Reading the interface of a minibinder for a TipAS domain

The binder covers a largely helical surface of a TipAS antibiotic-recognition domain-containing protein from the Parcubacteria group. Aromatic and aliphatic side chains mix there with polar and charged ones. The binder is a 64-residue helical miniprotein. All structures and binding effects here come from computation, and none from measurement.

Target sequence: MEIYTEEAKQRWGHTEAFKQSQERVKQMGKAGLAKVLEEAGALTQEIAAAMKNGLAPKSEEVQKLITRHYDGLRAFYEPNLQMYRGMAKMYVDDPRFKANYENVAVGLAEYMRDGMLHYANTQEANKS

Starting binder: MKFTKNDLLRLAAYAPMSLDEARALVDLMDRHPDITVDELLDVVMEYVVGDAETPEEALRAVRQ

Modelled complex:
Amino acid sequence: MEIYTEEAKQRWGHTEAFKQSQERVKQMGKAGLAKVLEEAGALTQEIAAAMKNGLAPKSEEVQKLITRHYDGLRAFYEPNLQMYRGMAKMYVDDPRFKANYENVAVGLAEYMRDGMLHYANTQEANKS
Amino acid sequence: MKFTKNDLLRLAAYAPMSLDEARALVDLMDRHPDITVDELLDVVMEYVVGDAETPEEALRAVRQ
Repeated sequence: MEIYTEEAKQRWGHTEAFKQSQERVKQMGKAGLAKVLEEAGALTQEIAAAMKNGLAPKSEEVQKLITRHYDGLRAFYEPNLQMYRGMAKMYVDDPRFKANYENVAVGLAEYMRDGMLHYANTQEANKS
Repeated sequence: MKFTKNDLLRLAAYAPMSLDEARALVDLMDRHPDITVDELLDVVMEYVVGDAETPEEALRAVRQ
């Protein structure tokens, strides 16, 4: 049985992505950070709307939104699929991250996880 | 721009900060319900990429 701790999740988040994120936030400044946060919030609302309209997380329309989410991470760091899979699982497994999405729409955390894992699976298959 | 507790948790998901640091900022918001969006952004800059060791220290610096 594998036990996930807050410390283990923090150590993963404190790696190369953490270093890049701090430098990029320093470079973009207060105004840049505010803009990125506003854009991320708007995207979350678009994904929530797709879910409320009955679109599957694996659908082409939702996967376009997930692609924007993945690409948006570059404001902070250069993403990779392993990290993205970990992030997707954290949205469901960590009550604080889960609440972040559930406050937007009930079920959104699991919807995000499913969409992100599908994105990662699809991109992994295309690496051949 | 509106800047909420969800934005702080989203920052932790995107990393530039740990979950513990995001929680400390959320706790700061609870202790200071009068904090403005402008002040909070400055606090984030001071705490995350600046020299402040705690959110409270950052807020004191911002409000000087």

Each variant is built on the baseline, the best design so far, and compared with it. Substitutions are always in the binder.

Problem. L41, in the binder's third helix, rests against the target's K30. What happens when L41G removes its side chain?

Solution. The variant ranks worse, and no reliable bound arrangement emerges. Glycine offers no nonpolar side chain and tends to loosen helices, and either could be responsible. The starting design remains the baseline.

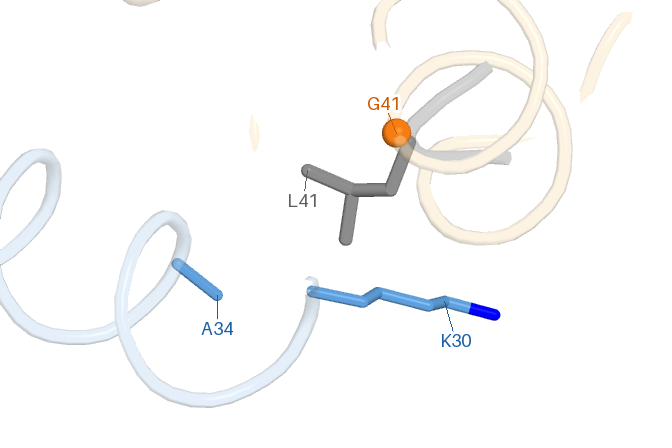
L41G is overlaid on the earlier pose near the target's K30 and A34, with the old side chain gray, the new residue orange and target residues blue. Only one of the repeated predictions is pictured each time, with dashes for its possible hydrogen bonds; the text goes by what most predictions agree on, which may be fewer bonds.

Problem. L9, in the first helix, touches the target's N100. How does the longer, more flexible side chain of L9M fare?

Solution. Computed binding is about the same. Methionine keeps N100 and also reaches the target's R96, but the added contact brings no clear benefit. Leucine stays.

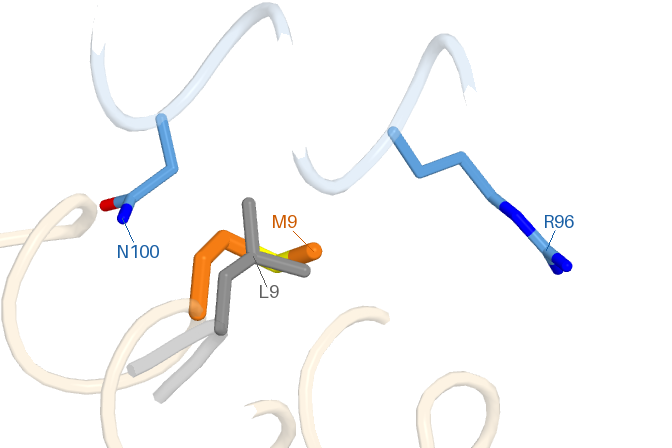
L9M is shown with the target's R96 and N100.

Problem. A15, in the first helix, hydrogen-bonds through its backbone to the target's S21, while V26, in the second, has no lasting target contact. What does A15M/V26F do?

Solution. The pair is predicted to strengthen binding and becomes the baseline. M15 lies against the target's V25 and F76, and F26 meets its R96. Larger nonpolar side chains probably cover surface that the small ones left open, though their separate contributions are unknown.

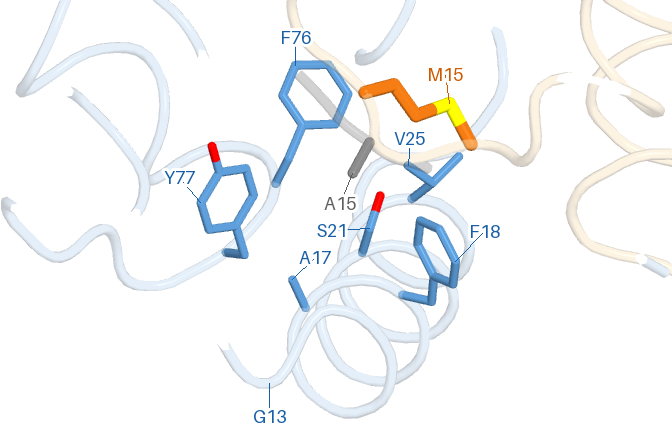
A15M is shown among target residues including S21, V25 and F76.

Problem. F3, in the opening loop, touches the target's L37, and L41 now contacts its K30 and L33. How does F3I/L41W compare?

Solution. It ranks far worse and cannot be placed on the target with confidence. Tryptophan may be too bulky for the space leucine occupies, or isoleucine may be a poor replacement for the phenylalanine ring. Neither is kept.

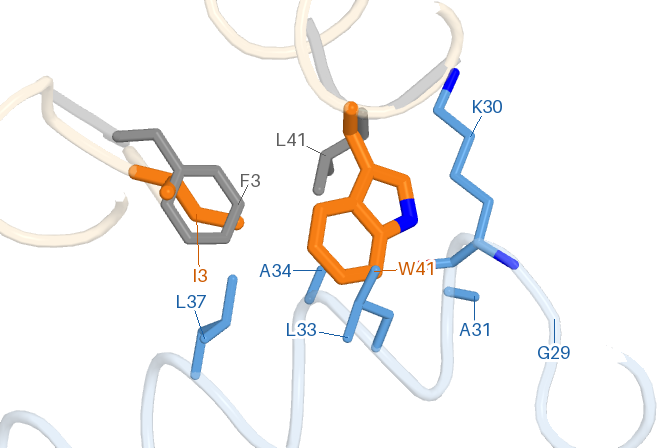
L41W and F3I are overlaid on the earlier pose beside the target's K30, L33, A34 and L37.

Problem. M15 lies against the target's V25 and F76, while L19, in the second helix, only grazes its D94 and F97. What follows from M15D/L19W?

Solution. Predicted binding hardly moves, so the baseline stands. D15 gives up V25, keeps F76 and hydrogen-bonds to the target's S21, while W19 settles against the target's M90 and F97. A loss at one site might offset a gain at the other, or both substitutions might be neutral.

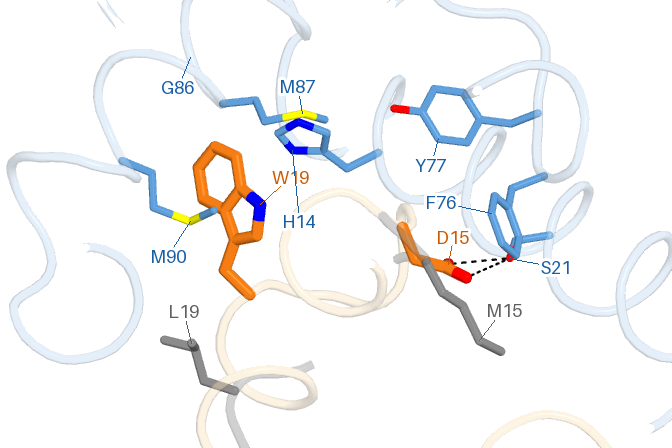
M15D and L19W are shown with target residues including S21, F76, M87 and M90.

Problem. M17, in the loop after the first helix, brushes the target's F18. D42, in the third helix, forms a salt bridge with the target's K30. What is the effect of M17V/D42I?

Solution. Computed binding goes down sharply, with no dependable model of the complex, and the pair is dropped. Isoleucine cannot pair with lysine's positive charge, which is a plausible cause, but valine's branching could also disturb the loop.

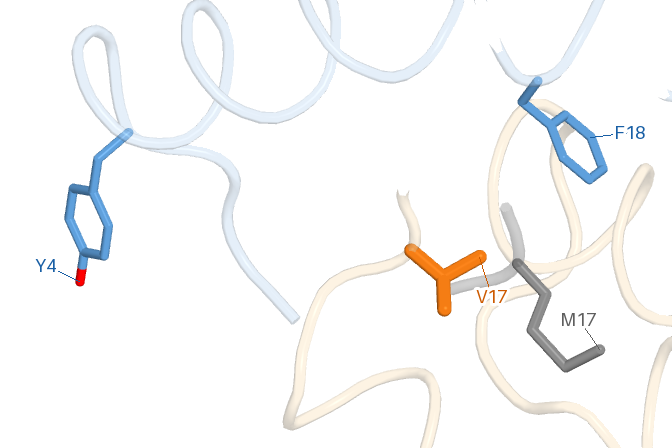
M17V is shown with the target's Y4 and F18.

Problem. R23, in the second helix, makes no persistent contact with the target in this baseline. How does R23F change matters?

Solution. The variant is expected to be a weaker binder, so arginine stays. The new ring does lie against the target's R96, and elsewhere the binder's L11 gains the target's F76 while L9 loses its A99. These shifts do not explain the decline.

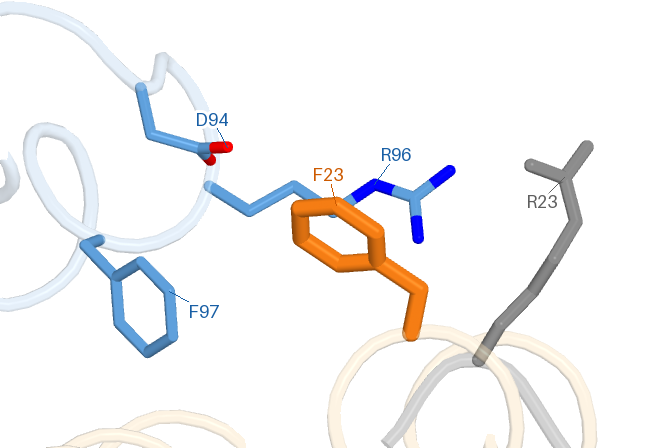
R23F is shown with the target's D94, R96 and F97.

Problem. The loop residues M17 and S18 both skim the target's F18. What does M17R/S18Q bring?

Solution. It ranks about level with the baseline and is not adopted. R17 makes fuller contact with F18, whereas Q18 finds no regular partner. The loop appears to tolerate these long polar side chains without profiting from them.

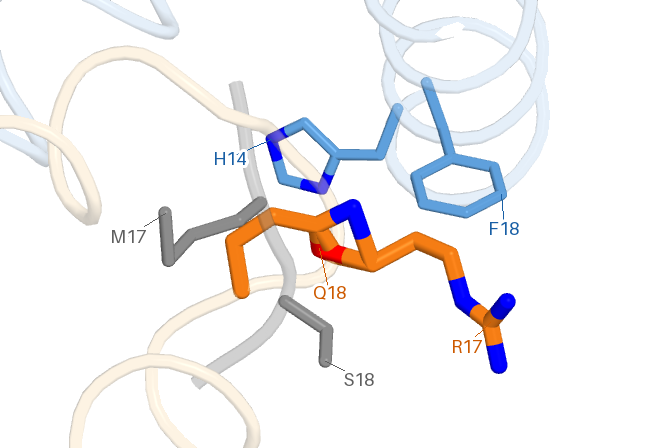
M17R and S18Q are shown near the target's H14 and F18, with the old binder overlaid on the new pose.

Problem. P16, in the same loop, contacts the target's A17, F18, S21, F76 and Y77. L19 still only grazes the target's D94 and F97. Where does P16G/L19R land?

Solution. It is predicted to bind far better and becomes the baseline. G16 has only faint contact with the target's H14, F18 and Y77, and R19 lies along its M90. Farther away, the binder's K2 and F3 gain the target's E38, and the backbone of N6 hydrogen-bonds to the target's N100.

Replacing rigid proline may let the binder seat itself differently, and arginine's long carbon stem suits a methionine neighbor. Neither substitution can take the credit alone.

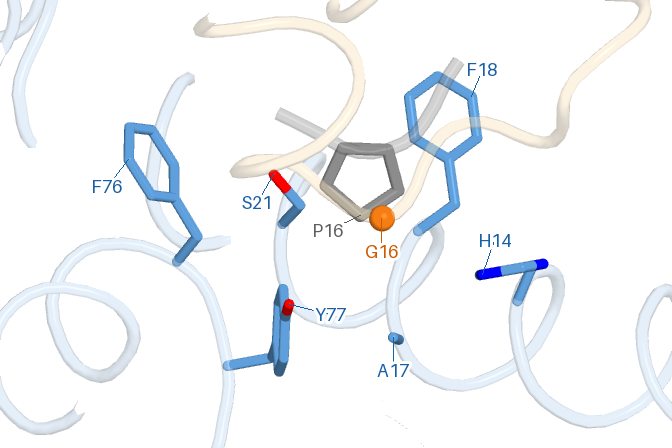
P16G is shown with target residues including H14, F18, F76 and Y77.

Problem. In the first helix, D7 lightly touches the target's L37 and G41. Y14 sits among the target's H69, G72, L73 and F76, hydrogen-bonding to the backbone of H69 and, through its own backbone, to Y77. What comes of D7K/Y14L?

Solution. The variant ranks much worse and is discarded. L14 retains only F76, and K7 has no stable partner. Leucine lacks both the broad ring and the hydroxyl of tyrosine, which likely accounts for much of the loss, although the charge reversal at position 7 may contribute.

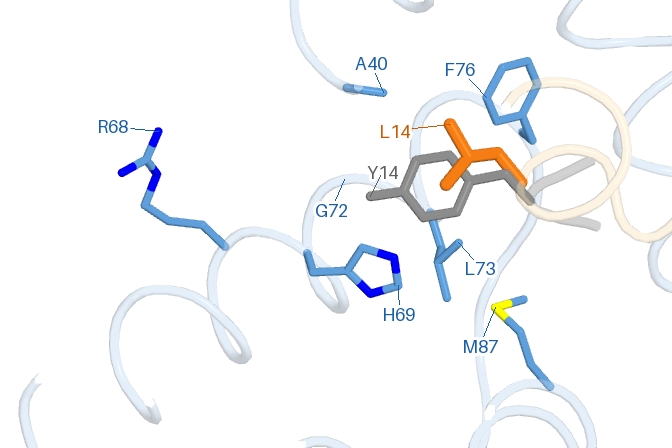
Y14L is shown with target residues including H69, G72, L73 and F76.

Problem. F26 now lies against the target's R96 and F97, and D42 still pairs with its K30. How does F26D/D42Q perform?

Solution. It is predicted to weaken binding greatly, so both old residues stay. D26 forms a salt bridge with R96 but leaves F97, while Q42 touches K30 without a charge pair. The new bridge apparently cannot make up for losing the ring and the old bridge together.

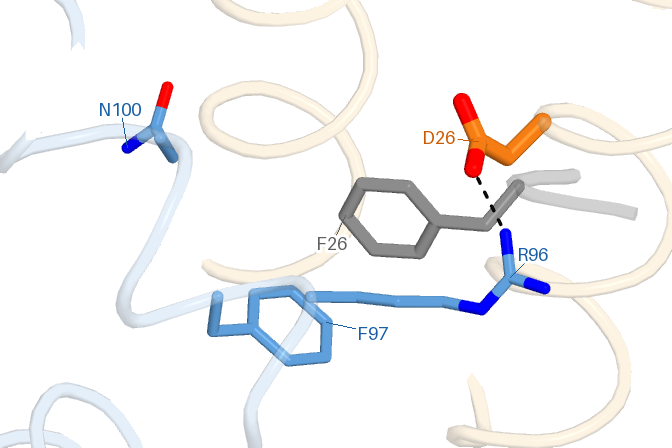
F26D is shown with the target's R96, F97 and N100.

Problem. E21, in the second helix, just reaches the target's F18. L41 now nestles against the target's K30, L33 and A34. What results from E21V/L41E?

Solution. The pair ranks far below the baseline and yields no trustworthy bound structure. Glutamate might in principle pair with K30, but it also puts a charge beside the nonpolar L33 and A34, a likely cost. Valine's share is unknown, and neither substitution is kept.

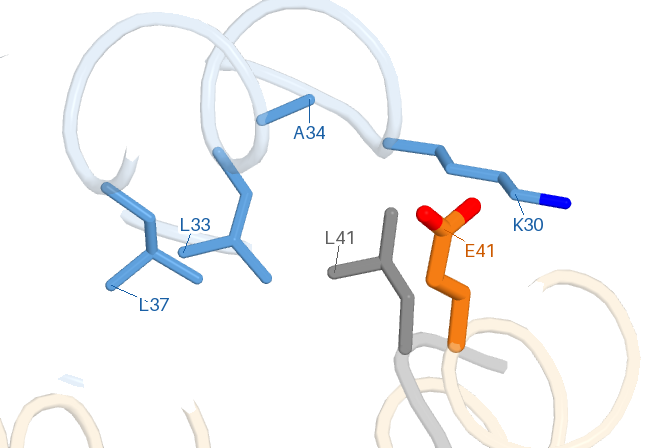
L41E is shown with the target's K30, L33, A34 and L37.

Problem. The same two residues, E21 by the target's F18 and L41 by its K30, L33 and A34, become aromatic in E21W/L41Y. How does that turn out?

Solution. Computed binding falls steeply, and the baseline is unchanged. W21 leans on F18, and Y41 keeps K30 and A34 but loses L33. Taken with glycine, tryptophan and glutamate, tyrosine suggests that position 41 needs a medium-sized aliphatic side chain, though only glycine was tested alone.

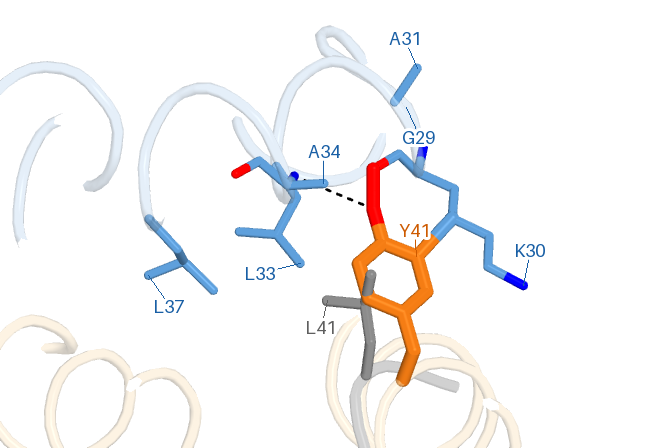
L41Y is shown with target residues including K30, L33, A34 and L37.

Problem. The binder's D30, in the second helix, forms a salt bridge with the target's R96. What does D30A do on its own?

Solution. Computed binding goes up, and this is the new baseline. A30 makes no lasting target contact. However, the binder's R23 now bridges to the target's D94 and rests against R96, and Y14 adds a hydrogen bond to the backbone of the target's L73. The old bridge may have been worth less than the arrangement that replaces it, and alanine may also steady the helix.

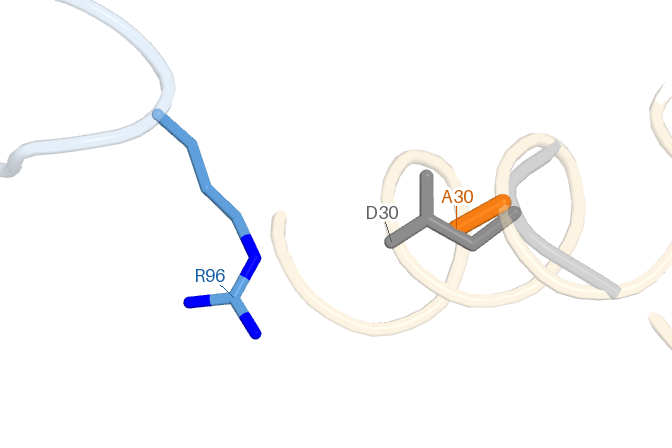
D30A is shown with the target's R96.

Problem. V48, in the third helix, contacts the target's F18, Q22 and V25, with a backbone hydrogen bond to Q22. A61, in the fourth helix, has no regular target contact. What about V48T/A61R?

Solution. The variant ranks better and is carried forward. T48, similar in shape to valine, keeps the same partners and hydrogen bond, and R61 finds no steady partner. The contacts leave this gain unexplained.

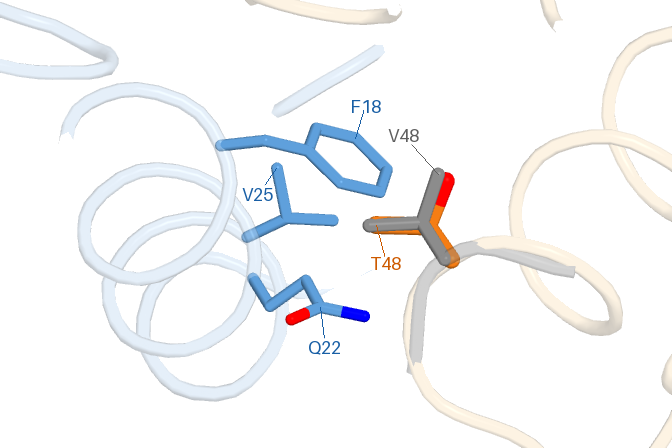
V48T is shown with the target's F18, Q22 and V25.

Problem. K2, in the opening loop, touches the target's E38, and F26 now covers its R96, F97 and N100. How does K2R/F26Q compare?

Solution. It is expected to be a much weaker binder and is set aside. R2 scarcely reaches E38, Q26 keeps only R96, and the binder's N6 loses its backbone hydrogen bond to N100. As with aspartate, a polar residue at position 26 gives up F97. That points to the ring's value, though both variants carry a second substitution.

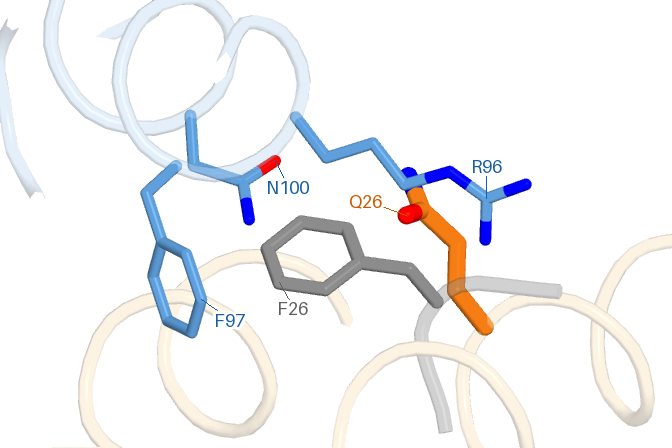
F26Q is shown with the target's R96, F97 and N100.

Problem. D7 lightly touches the target's L37 and G41. R10, also in the first helix, hydrogen-bonds to the target's N100 and lies against N100 and Y101. What is the outcome of D7S/R10Q?

Solution. The variant is predicted to bind far worse, and the baseline holds. S7 has no lasting contact, and Q10 touches N100 without the hydrogen bond or the Y101 contact. Glutamine's shorter reach is a plausible cause. However, both variants that replace D7 fare badly, so the aspartate may matter more than its contacts suggest.

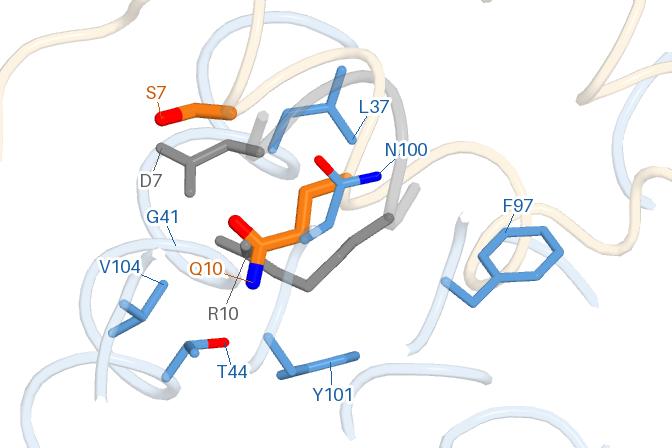
R10Q and D7S are shown with target residues including L37, G41, N100 and Y101.

The best design carries A15M/P16G/L19R/V26F/D30A/V48T/A61R. It ranks far better than the start, and its interface is predicted with confidence.

Final binder: MKFTKNDLLRLAAYMGMSRDEARALFDLMARHPDITVDELLDVVMEYTVGDAETPEEALRRVRQ

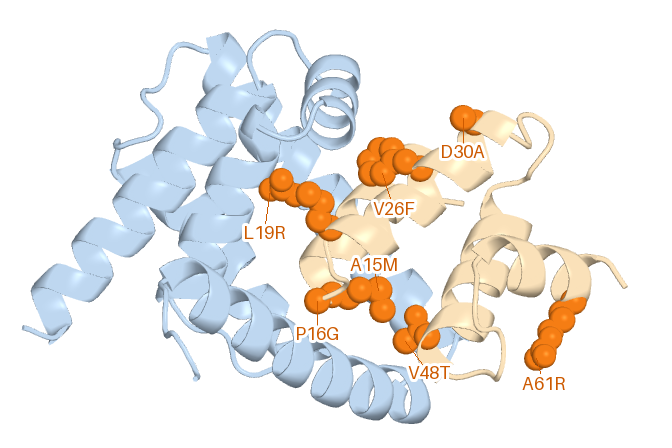
The final complex is shown with the target pale blue, the binder pale orange and side chains that differ from the start as orange spheres.

The predictions favor a binder with tyrosine at position 14, reaching into the target's H69, G72, L73 and F76, and phenylalanine at 26, covering its R96, F97 and N100. They favor leucine at 41 against the target's K30 and L33, aspartate at 42 to pair with that lysine, and arginine at 10 by the target's N100 and Y101. The binder's F3, L11, M45 and V49 add nonpolar contact along the target's surface from V25 to L37. Glycine at 16 together with arginine at 19 is favored, as are alanine at 30 and the pairing of threonine at 48 with arginine at 61.

The predictions argue against glycine, aromatic or acidic residues at 41, polar residues at 26, leucine at 14, phenylalanine at 23, and removing the acid at 7 or 42. Most of this evidence comes from paired substitutions, so the blame on any one residue is tentative. They also suggest caution in chasing salt bridges to the target's R96, since a design that adds one ranks far worse and a design that removes one ranks better.